# A nanobody against the helices of a putative dehydratase

The starting design was a 125-residue nanobody that rested all three of its binding loops, CDR1, CDR2 and CDR3, on a helical patch of a putative pterin-4-alpha-carbinolamine dehydratase from Actinomycetes. Every structure here, like every gain, loss or tie, was computed rather than measured.

Target sequence: MSEKLTDQQVLDAGLTGWATHDDALHVRFDTGDFAKALALVDAIGAVAEELNHHPDLELGWGRVEVHLTSHDVGGITGRDLTLARRIDELATEAGVRASP

Starting nanobody: DVQLVESGGGLVQAGGSLRLSCAASGFKFIVHAMYWGRQAPGKGREWVSGISILGKRTAYASSVKGRFTISRDNAKNTLYLQMNNLKPEDTALYYCAKSSDGIFRANPLGELDYWGQGTQVTVSS

Co-folded model of the target and the binder:
């Protein structure tokens, strides 16, 4: 069973660019145009299906916002960290930066 | 199930070239970093080269850098290794490989969990 992580455990994961609030991980990526934002969402979707763990996503012109949490425990678990790291890999490959 | 099927090996004289292919199935190839490894007679497995999801980052073991080129075709789910200026010490069984987490590492340090059956490369002097 995945366990809800403490705030310190999440901080120790070193997810630069992700914010933690409301028992969830949050990030915004500035992609520069809609085509890049859509491509990033498609890639995130492929990873989410592979992991059977799914984010909430907001797609707009030149941006993607990602929200990760584990609803079964009402907080952040190792599954959220795993997915966040995969999302960071996709963003790195696409040349996309997290927005402050 | 993950399947990695290598081909293109053979016997070649020193200084020659070969191109290896790896057909991949059973996972989302387009979101996984991919690697080539090899095992020479009487030695353990070693990594040779790696390539990121879209091919924008690559890594090579020092022994092959400048002679080998890794590439991928995501539309065909195929990984390639172009081997030029082959040397007798390149003789080995060559494997296509991946980690379970799909993350690109410039030195995978034993993170490779899935390996194909291999294709034999023999370089005569």
């Amino acid at each position: 069973m995945s366990e809800k992580l403490t705030d310190q455990q999440v901080l120790d994961a070193g997810l630069t660019g992700w914010a933690t609030h409301d028992d969830a991980l949050h990030v915004r990526f500035d992609t520069g145009d809609f085509a890049k934002a859509l491509a990033l969402v498609d890639a995130i979707g492929a990873v989410a299906e592979e992991l059977n763990h799914h984010p909430d996503l907001e797609l707009g012109w030149g941006r993607v916002e990602v929200h990760l949490t584990s609803h079964d425990v009402g907080g952040i678990t190792g599954r959220d960290l795993t997915l966040a790291r995969r999302i960071d890999e996709l963003a790195t490959e696409a040349g996309v930066r997290a927005s402050p | 199930d993950v399947q990695l099927v290598e081909s293109g090996g053979g016997l070649v004289q020193a200084g020659g070239s070969l191109r290896l292919s790896c057909a991949a199935s059973g996972f989302k190839f387009i979101v996984h970093a991919m690697y080539w490894g090899r095992q020479a007679p009487g030695k353990g497995r070693e990594w040779v080269s790696g390539i990121s999801i879209l091919g924008k980052r690559t890594a090579y073991a020092s022994s092959v850098k400048g002679r080998f080129t890794i590439s991928r075709d995501n539309a065909k789910n195929t990984l390639y290794l172009q081997m030029n200026n082959l040397k007798p010490e390149d003789t080995a069984l060559y494997y296509c490989a991946k980690s379970s987490d799909g993350i690109f590492r410039a030195n995978p340090l034993g993170e490779l969990d899935y390996w194909g059956q291999g294709t034999q490369v023999t370089v005569s002097s």

Residues are numbered sequentially along each chain, not by an antibody scheme. In CDR1, Val31 lay against the target's Val47 and Leu90 and hydrogen-bonded through its backbone to target Arg86, while His32 hydrogen-bonded to target Glu50. CDR2 surrounded the target's Glu93 with Ser52, Ile53, Leu54 and Lys56, and its Arg57 formed salt bridges with target Glu89 and Glu93. In CDR3, the backbones of Asp101 and Phe104 bonded to the target's Arg86 and Glu89, respectively.

All changes were made in the nanobody. Each mutant was built from and compared with the template, meaning the best design up to that point.

## CDR2 and its flanking loops

The double change Ser52→Lys/Lys56→Tyr in CDR2 was strongly disfavored by the calculation. Ser52 had hydrogen-bonded to the target's Glu93, and Lys56 had lain along that glutamate and bonded to its backbone. The mutant could not be placed reliably on the target. A long lysine may not fit where serine did, and tyrosine may not reproduce the reach of Lys56, but the two effects could not be separated.

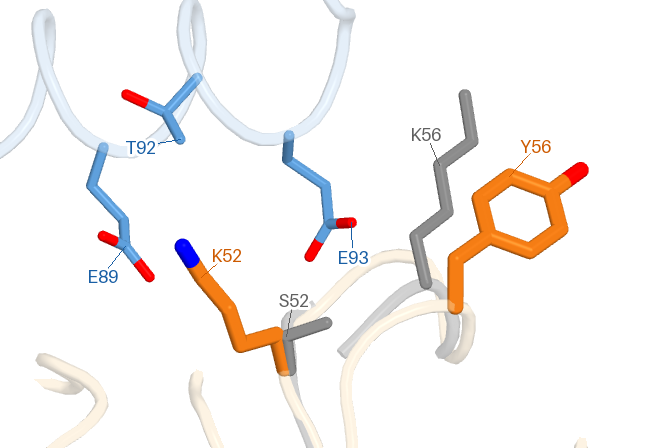
Ser52→Lys/Lys56→Tyr laid onto the template's pose, with old side chains in gray, new ones in orange and the target's Glu89, Thr92 and Glu93 in blue. In every panel, a dashed line is a polar contact in that particular model; a bond that most other predictions lack is treated as absent in the text.

With Leu54→Phe, also in CDR2, the modelled interaction stayed about the same, and the template was kept. Like leucine, phenylalanine leaned on the target's Glu93 and bonded to it through the backbone, so the ring apparently added little.

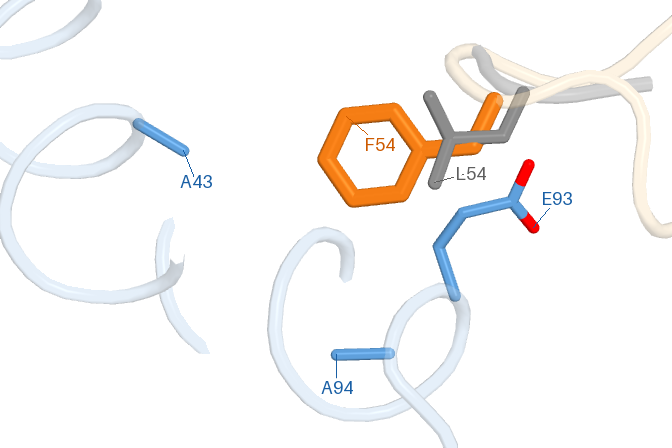
Leu54→Phe beside the target's Ala43, Glu93 and Ala94.

Phe27→Arg/Arg57→Asn, spanning CDR1 and CDR2, made the modelled interaction much weaker. Phe27 had only grazed the target's Glu50, whereas Arg57 had paired with its Glu89 and Glu93. No dependable pose emerged. Losing those salt bridges to a short, neutral asparagine is a plausible cause, although the change at position 27 may have contributed.

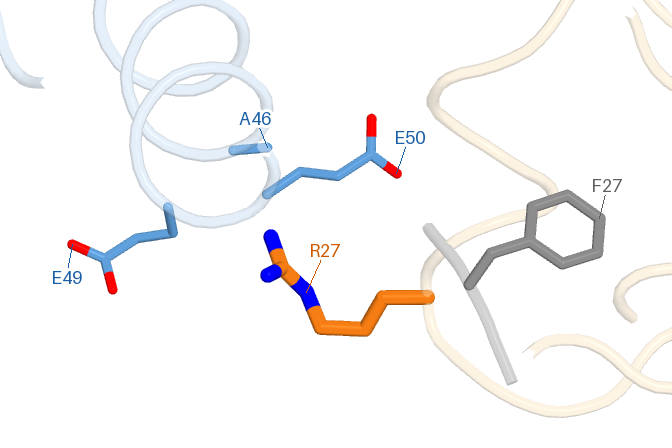
Phe27→Arg laid onto the template's pose, near the target's Ala46, Glu49 and Glu50.

In CDR3, Phe104→Tyr was neither favored nor disfavored, and was not retained. Either residue bonded to the target's Glu89 through its backbone, which an added ring hydroxyl would hardly be expected to affect. The nanobody's Lys28 also settled against target Glu50, without evident benefit.

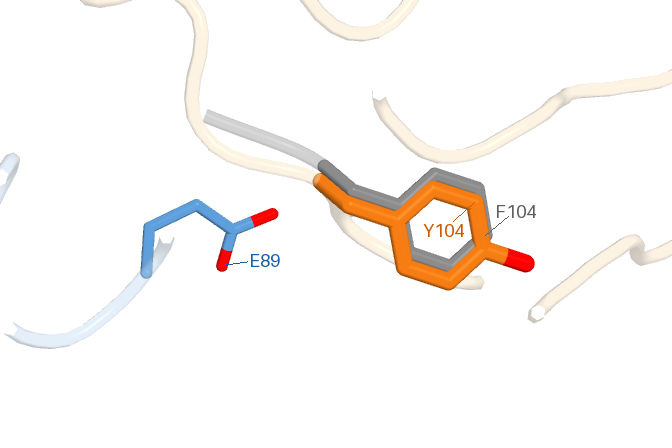
Phe104→Tyr with the target's Glu89.

Back in CDR2, Ile53→Leu was favored by the calculation and entered the template. Isoleucine had touched the target's Glu93 and made a backbone hydrogen bond to it. Leucine lay against both Glu89 and Glu93, and although its own backbone bond was gone, the nanobody's Gly55 gained one to Glu93. Moving the side chain's branch outward may have improved its fit along the glutamates, whose stems are nonpolar.

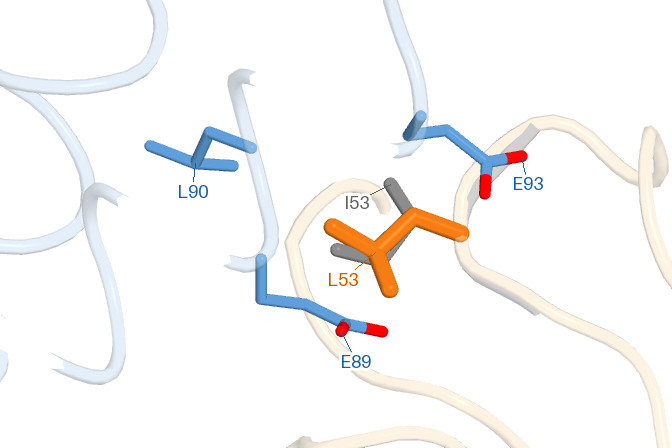
Ile53→Leu among the target's Glu89, Leu90 and Glu93.

## Around the target's Val47, Glu50 and Glu93

After Val31→Lys in CDR1, the modelled interaction became far weaker. Valine had nestled against the target's Val47 and Leu90, and the lysine mutant found no convincing position. That hydrophobic spot probably offers neither room for a long side chain nor compensation for burying its charge.

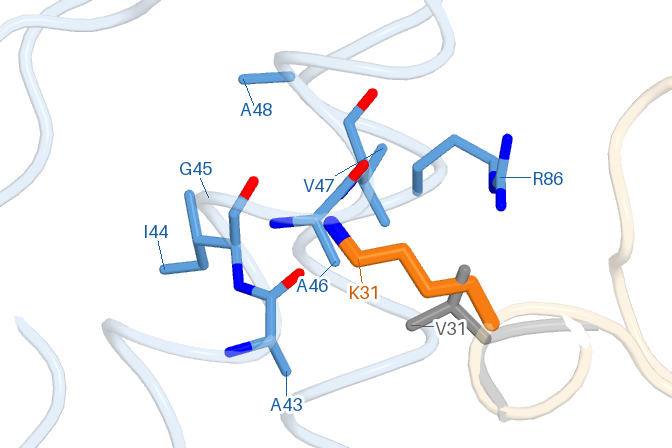
Val31→Lys laid onto the template's pose, with the target's Ala43 through Ala48 and Arg86.

Lys28→Tyr/Ala106→Glu, in CDR1 and CDR3, left the modelled interaction essentially unchanged. Tyrosine preserved the backbone bond to the target's Glu50 and spread across its Ala46, Glu49 and Glu50. Position 106 made no lasting contact before or after. The broader footprint brought no net gain, and the pair was set aside.

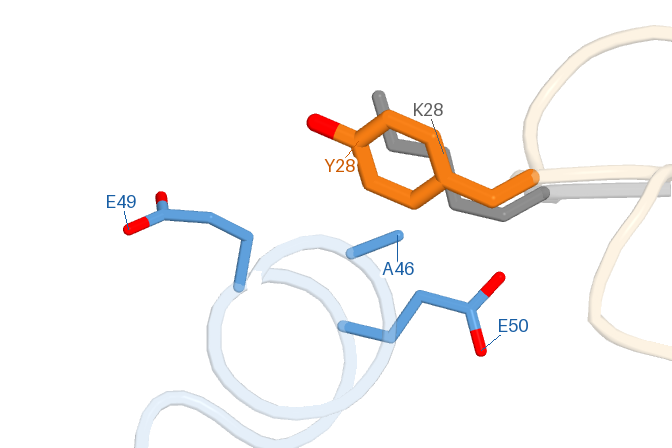
Lys28→Tyr beside the target's Ala46, Glu49 and Glu50.

The single CDR2 change Ser52→Asp was heavily disfavored. Serine's hydroxyl had bonded to the target's Glu93, and with aspartate the complex could no longer be modelled with confidence. Aspartate normally cannot donate a side-chain hydrogen bond, and its negative charge would likely repel the glutamate.

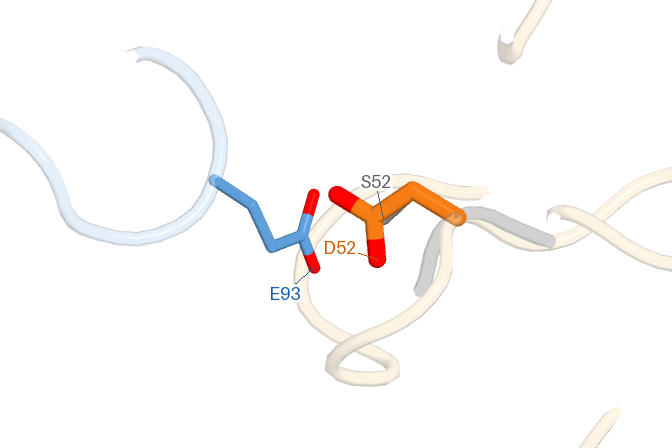
Ser52→Asp laid onto the template's pose, next to the target's Glu93.

His32→Tyr in CDR1 weakened the modelled interaction. Tyrosine still touched and hydrogen-bonded to the target's Glu50, but contacts slipped elsewhere. The nanobody's Val31 came away from target Leu90, its Leu53 left target Glu93, and its Lys56 lost the bond to that glutamate's backbone. The larger ring may have kept its own partner by nudging the rest of the nanobody aside.

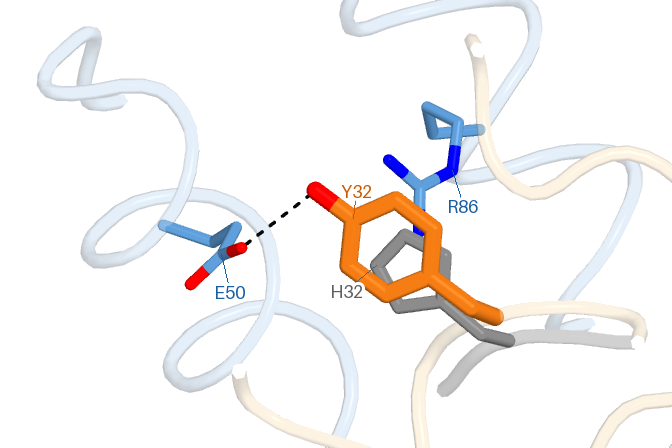
His32→Tyr with the target's Glu50 and Arg86.

When His32→Trp/Leu53→Ala altered CDR1 and CDR2 together, the modelled interaction got much weaker. In the template, these residues had bonded to target Glu50 and covered target Glu89 and Glu93, respectively, but the mutant's placement was uncertain. Tryptophan's bulk, a gap left by alanine, or both could have been responsible.

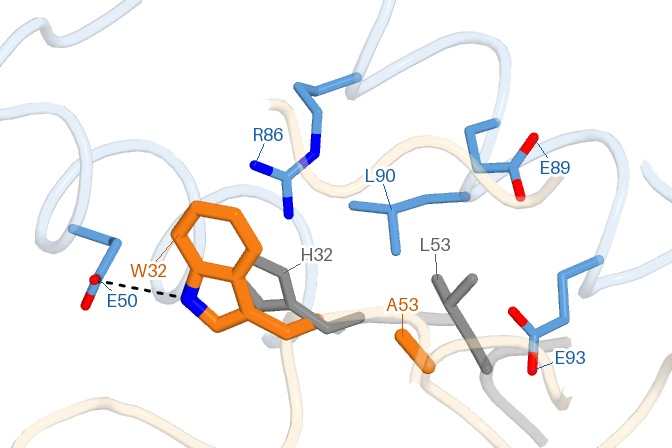
His32→Trp/Leu53→Ala with the target's Glu50, Arg86, Glu89, Leu90 and Glu93.

## The CDR3 loop

Ser99→Asn/Ala106→Glu strengthened the modelled interaction, and both changes joined Leu53 in the template. Neither position touched the target consistently in either design, so the contacts do not explain the gain. An effect on loop shape is possible. Ala106→Glu had also been part of the earlier neutral pair, but neither change was tested alone, so neither can take the credit.

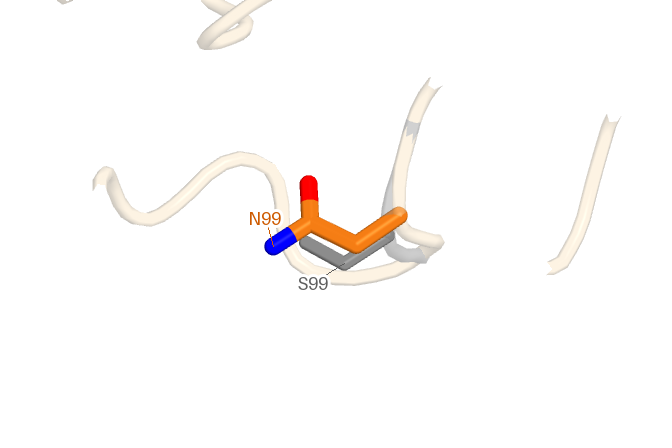
Ser99→Asn, with no target residue near enough to be drawn.

## The tip of CDR2

Leu53→Lys was sharply disfavored by the calculation. Leucine had rested on the target's Glu89 and Glu93, and lysine yielded no trustworthy pose. A positive charge might seem a natural match for glutamates, but this position appears to need nonpolar contact with their stems more than pairing with their charged tips.

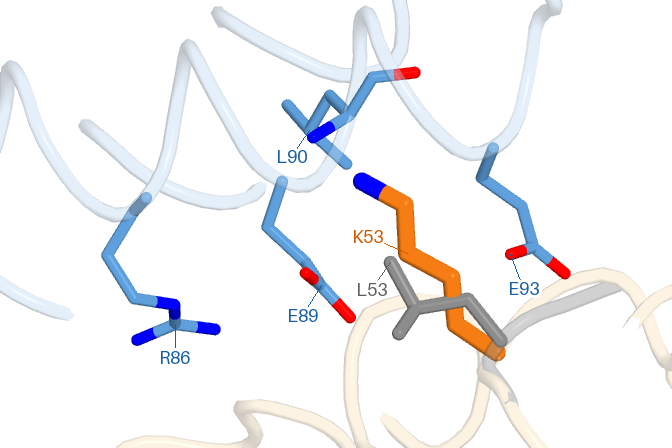
Leu53→Lys laid onto the template's pose, among the target's Arg86, Glu89, Leu90 and Glu93.

With Lys56→Met, the modelled interaction grew much weaker. Lysine had lain against the target's Glu93, bonding to it through its own backbone and also reaching the glutamate's backbone. The mutant had no well-defined placement. Methionine offers similar length without the charged amino group, suggesting that this group mattered beside so acidic a surface.

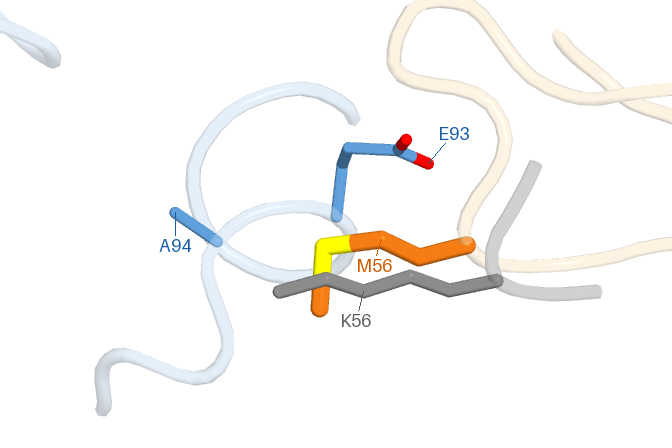
Lys56→Met near the target's Glu93 and Ala94.

Leu54→Gln was favored by the calculation and was carried forward. Glutamine kept the same backbone bond and close contact with the target's Glu93, so no new contact accounts for the improvement. Since phenylalanine had been neutral here, a polar side chain may simply suit these charged surroundings better than a greasy one.

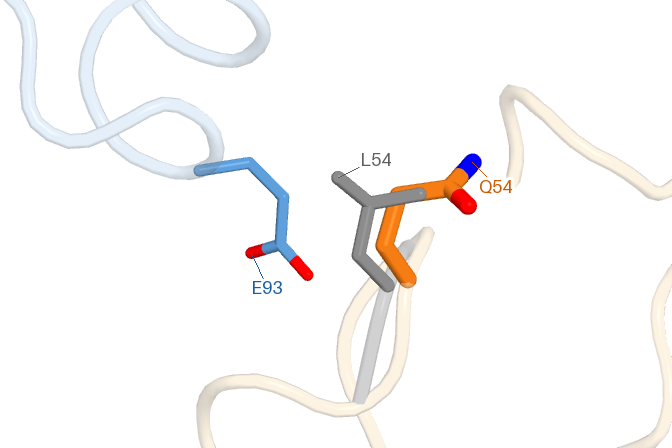
Leu54→Gln beside the target's Glu93.

Next door, Leu53→Phe gave a weaker modelled interaction. The ring maintained leucine's contacts with the target's Glu89 and Glu93 and reached its Leu90 as well. Shape seems to have counted for more than coverage, with leucine fitting better than either isoleucine or a large, rigid ring.

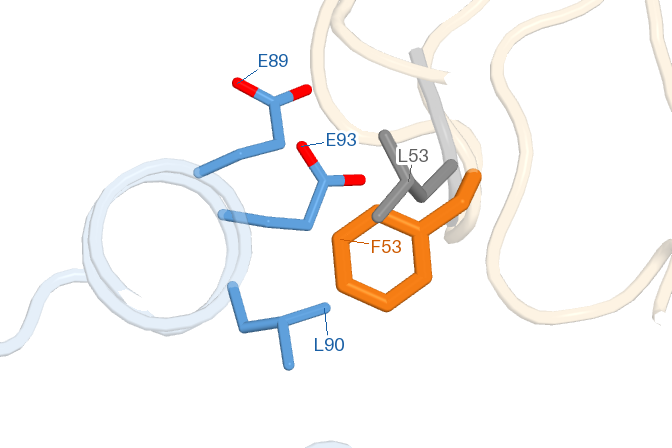
Leu53→Phe with the target's Glu89, Leu90 and Glu93.

## CDR1 beside the target's Ala46 and Glu50

Lys28→Val was strongly disfavored. In this template lysine lay against the target's Ala46, whereas valine touched its Glu50 instead. That small shift does not readily explain so large a loss. Tyrosine had been tolerated here in a double mutant, so valine's short, branched shape is perhaps a likelier cause than the missing charge.

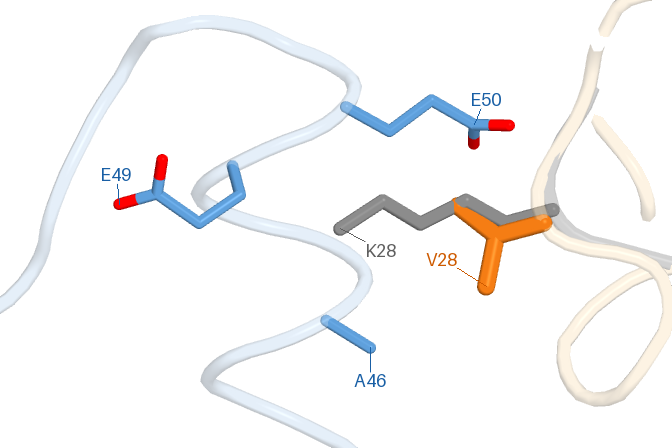
Lys28→Val near the target's Ala46, Glu49 and Glu50.

His32→Tyr, repeated on the updated template, again made the modelled interaction weaker. Tyrosine retained histidine's hydrogen bond and contact with the target's Glu50, and this time no losses elsewhere explained the result. The agreement between templates suggests that the smaller ring suited this site better.

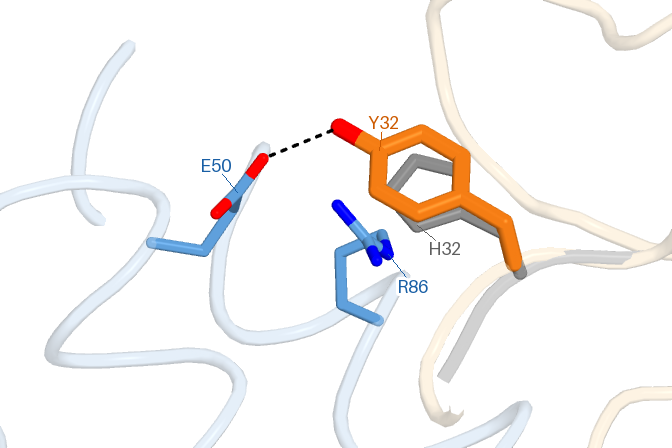
His32→Tyr in the updated template, with the target's Glu50 and Arg86.

## The whole interface

The best design overall carried Ile53→Leu/Leu54→Gln/Ser99→Asn/Ala106→Glu. The calculation favored it over the start by a wide margin, although confidence in its predicted interface was only moderate.

Final nanobody: DVQLVESGGGLVQAGGSLRLSCAASGFKFIVHAMYWGRQAPGKGREWVSGISLQGKRTAYASSVKGRFTISRDNAKNTLYLQMNNLKPEDTALYYCAKNSDGIFRENPLGELDYWGQGTQVTVSS

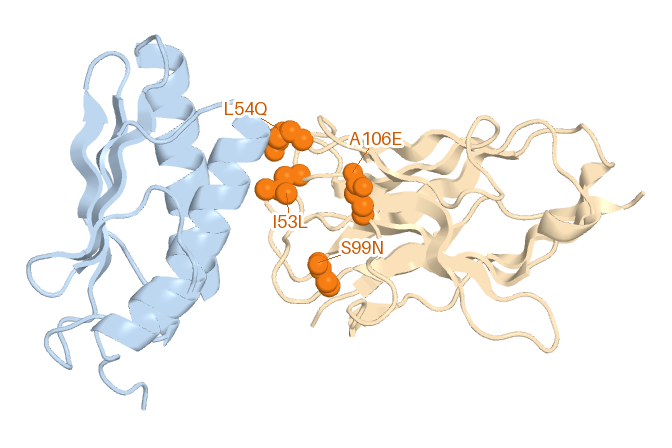
The final complex, with the target in pale blue, the nanobody in pale orange and the side chains that differ from the start as orange spheres.

Against this target, the predictions favor a binder whose CDR2 wraps the target's Glu89 and Glu93. That means a small hydrogen-bond donor such as serine at 52, leucine at 53, polar glutamine at 54 and lysine at 56. Arg57 supplies salt bridges and is probably worth keeping, though it was only changed as part of a pair.

In CDR1, they favor a compact hydrophobic residue at 31 against target Val47, histidine at 32 for target Glu50, and lysine over valine at 28. CDR3 contributes backbone bonds from Asp101 and Phe104, and its Ile103 lies across the target's Arg85, Arg86 and Glu89. The binder's Asn99 and Glu106 are favored together, despite making no steady contact.

The changes to avoid, by the same predictions, are an acid at 52, lysine at 31 or 53, methionine at 56 and bulkier aromatic rings at 32 or 53. Neither touching more of the target nor adding positive charge near its glutamates was enough in itself to strengthen the modelled interaction.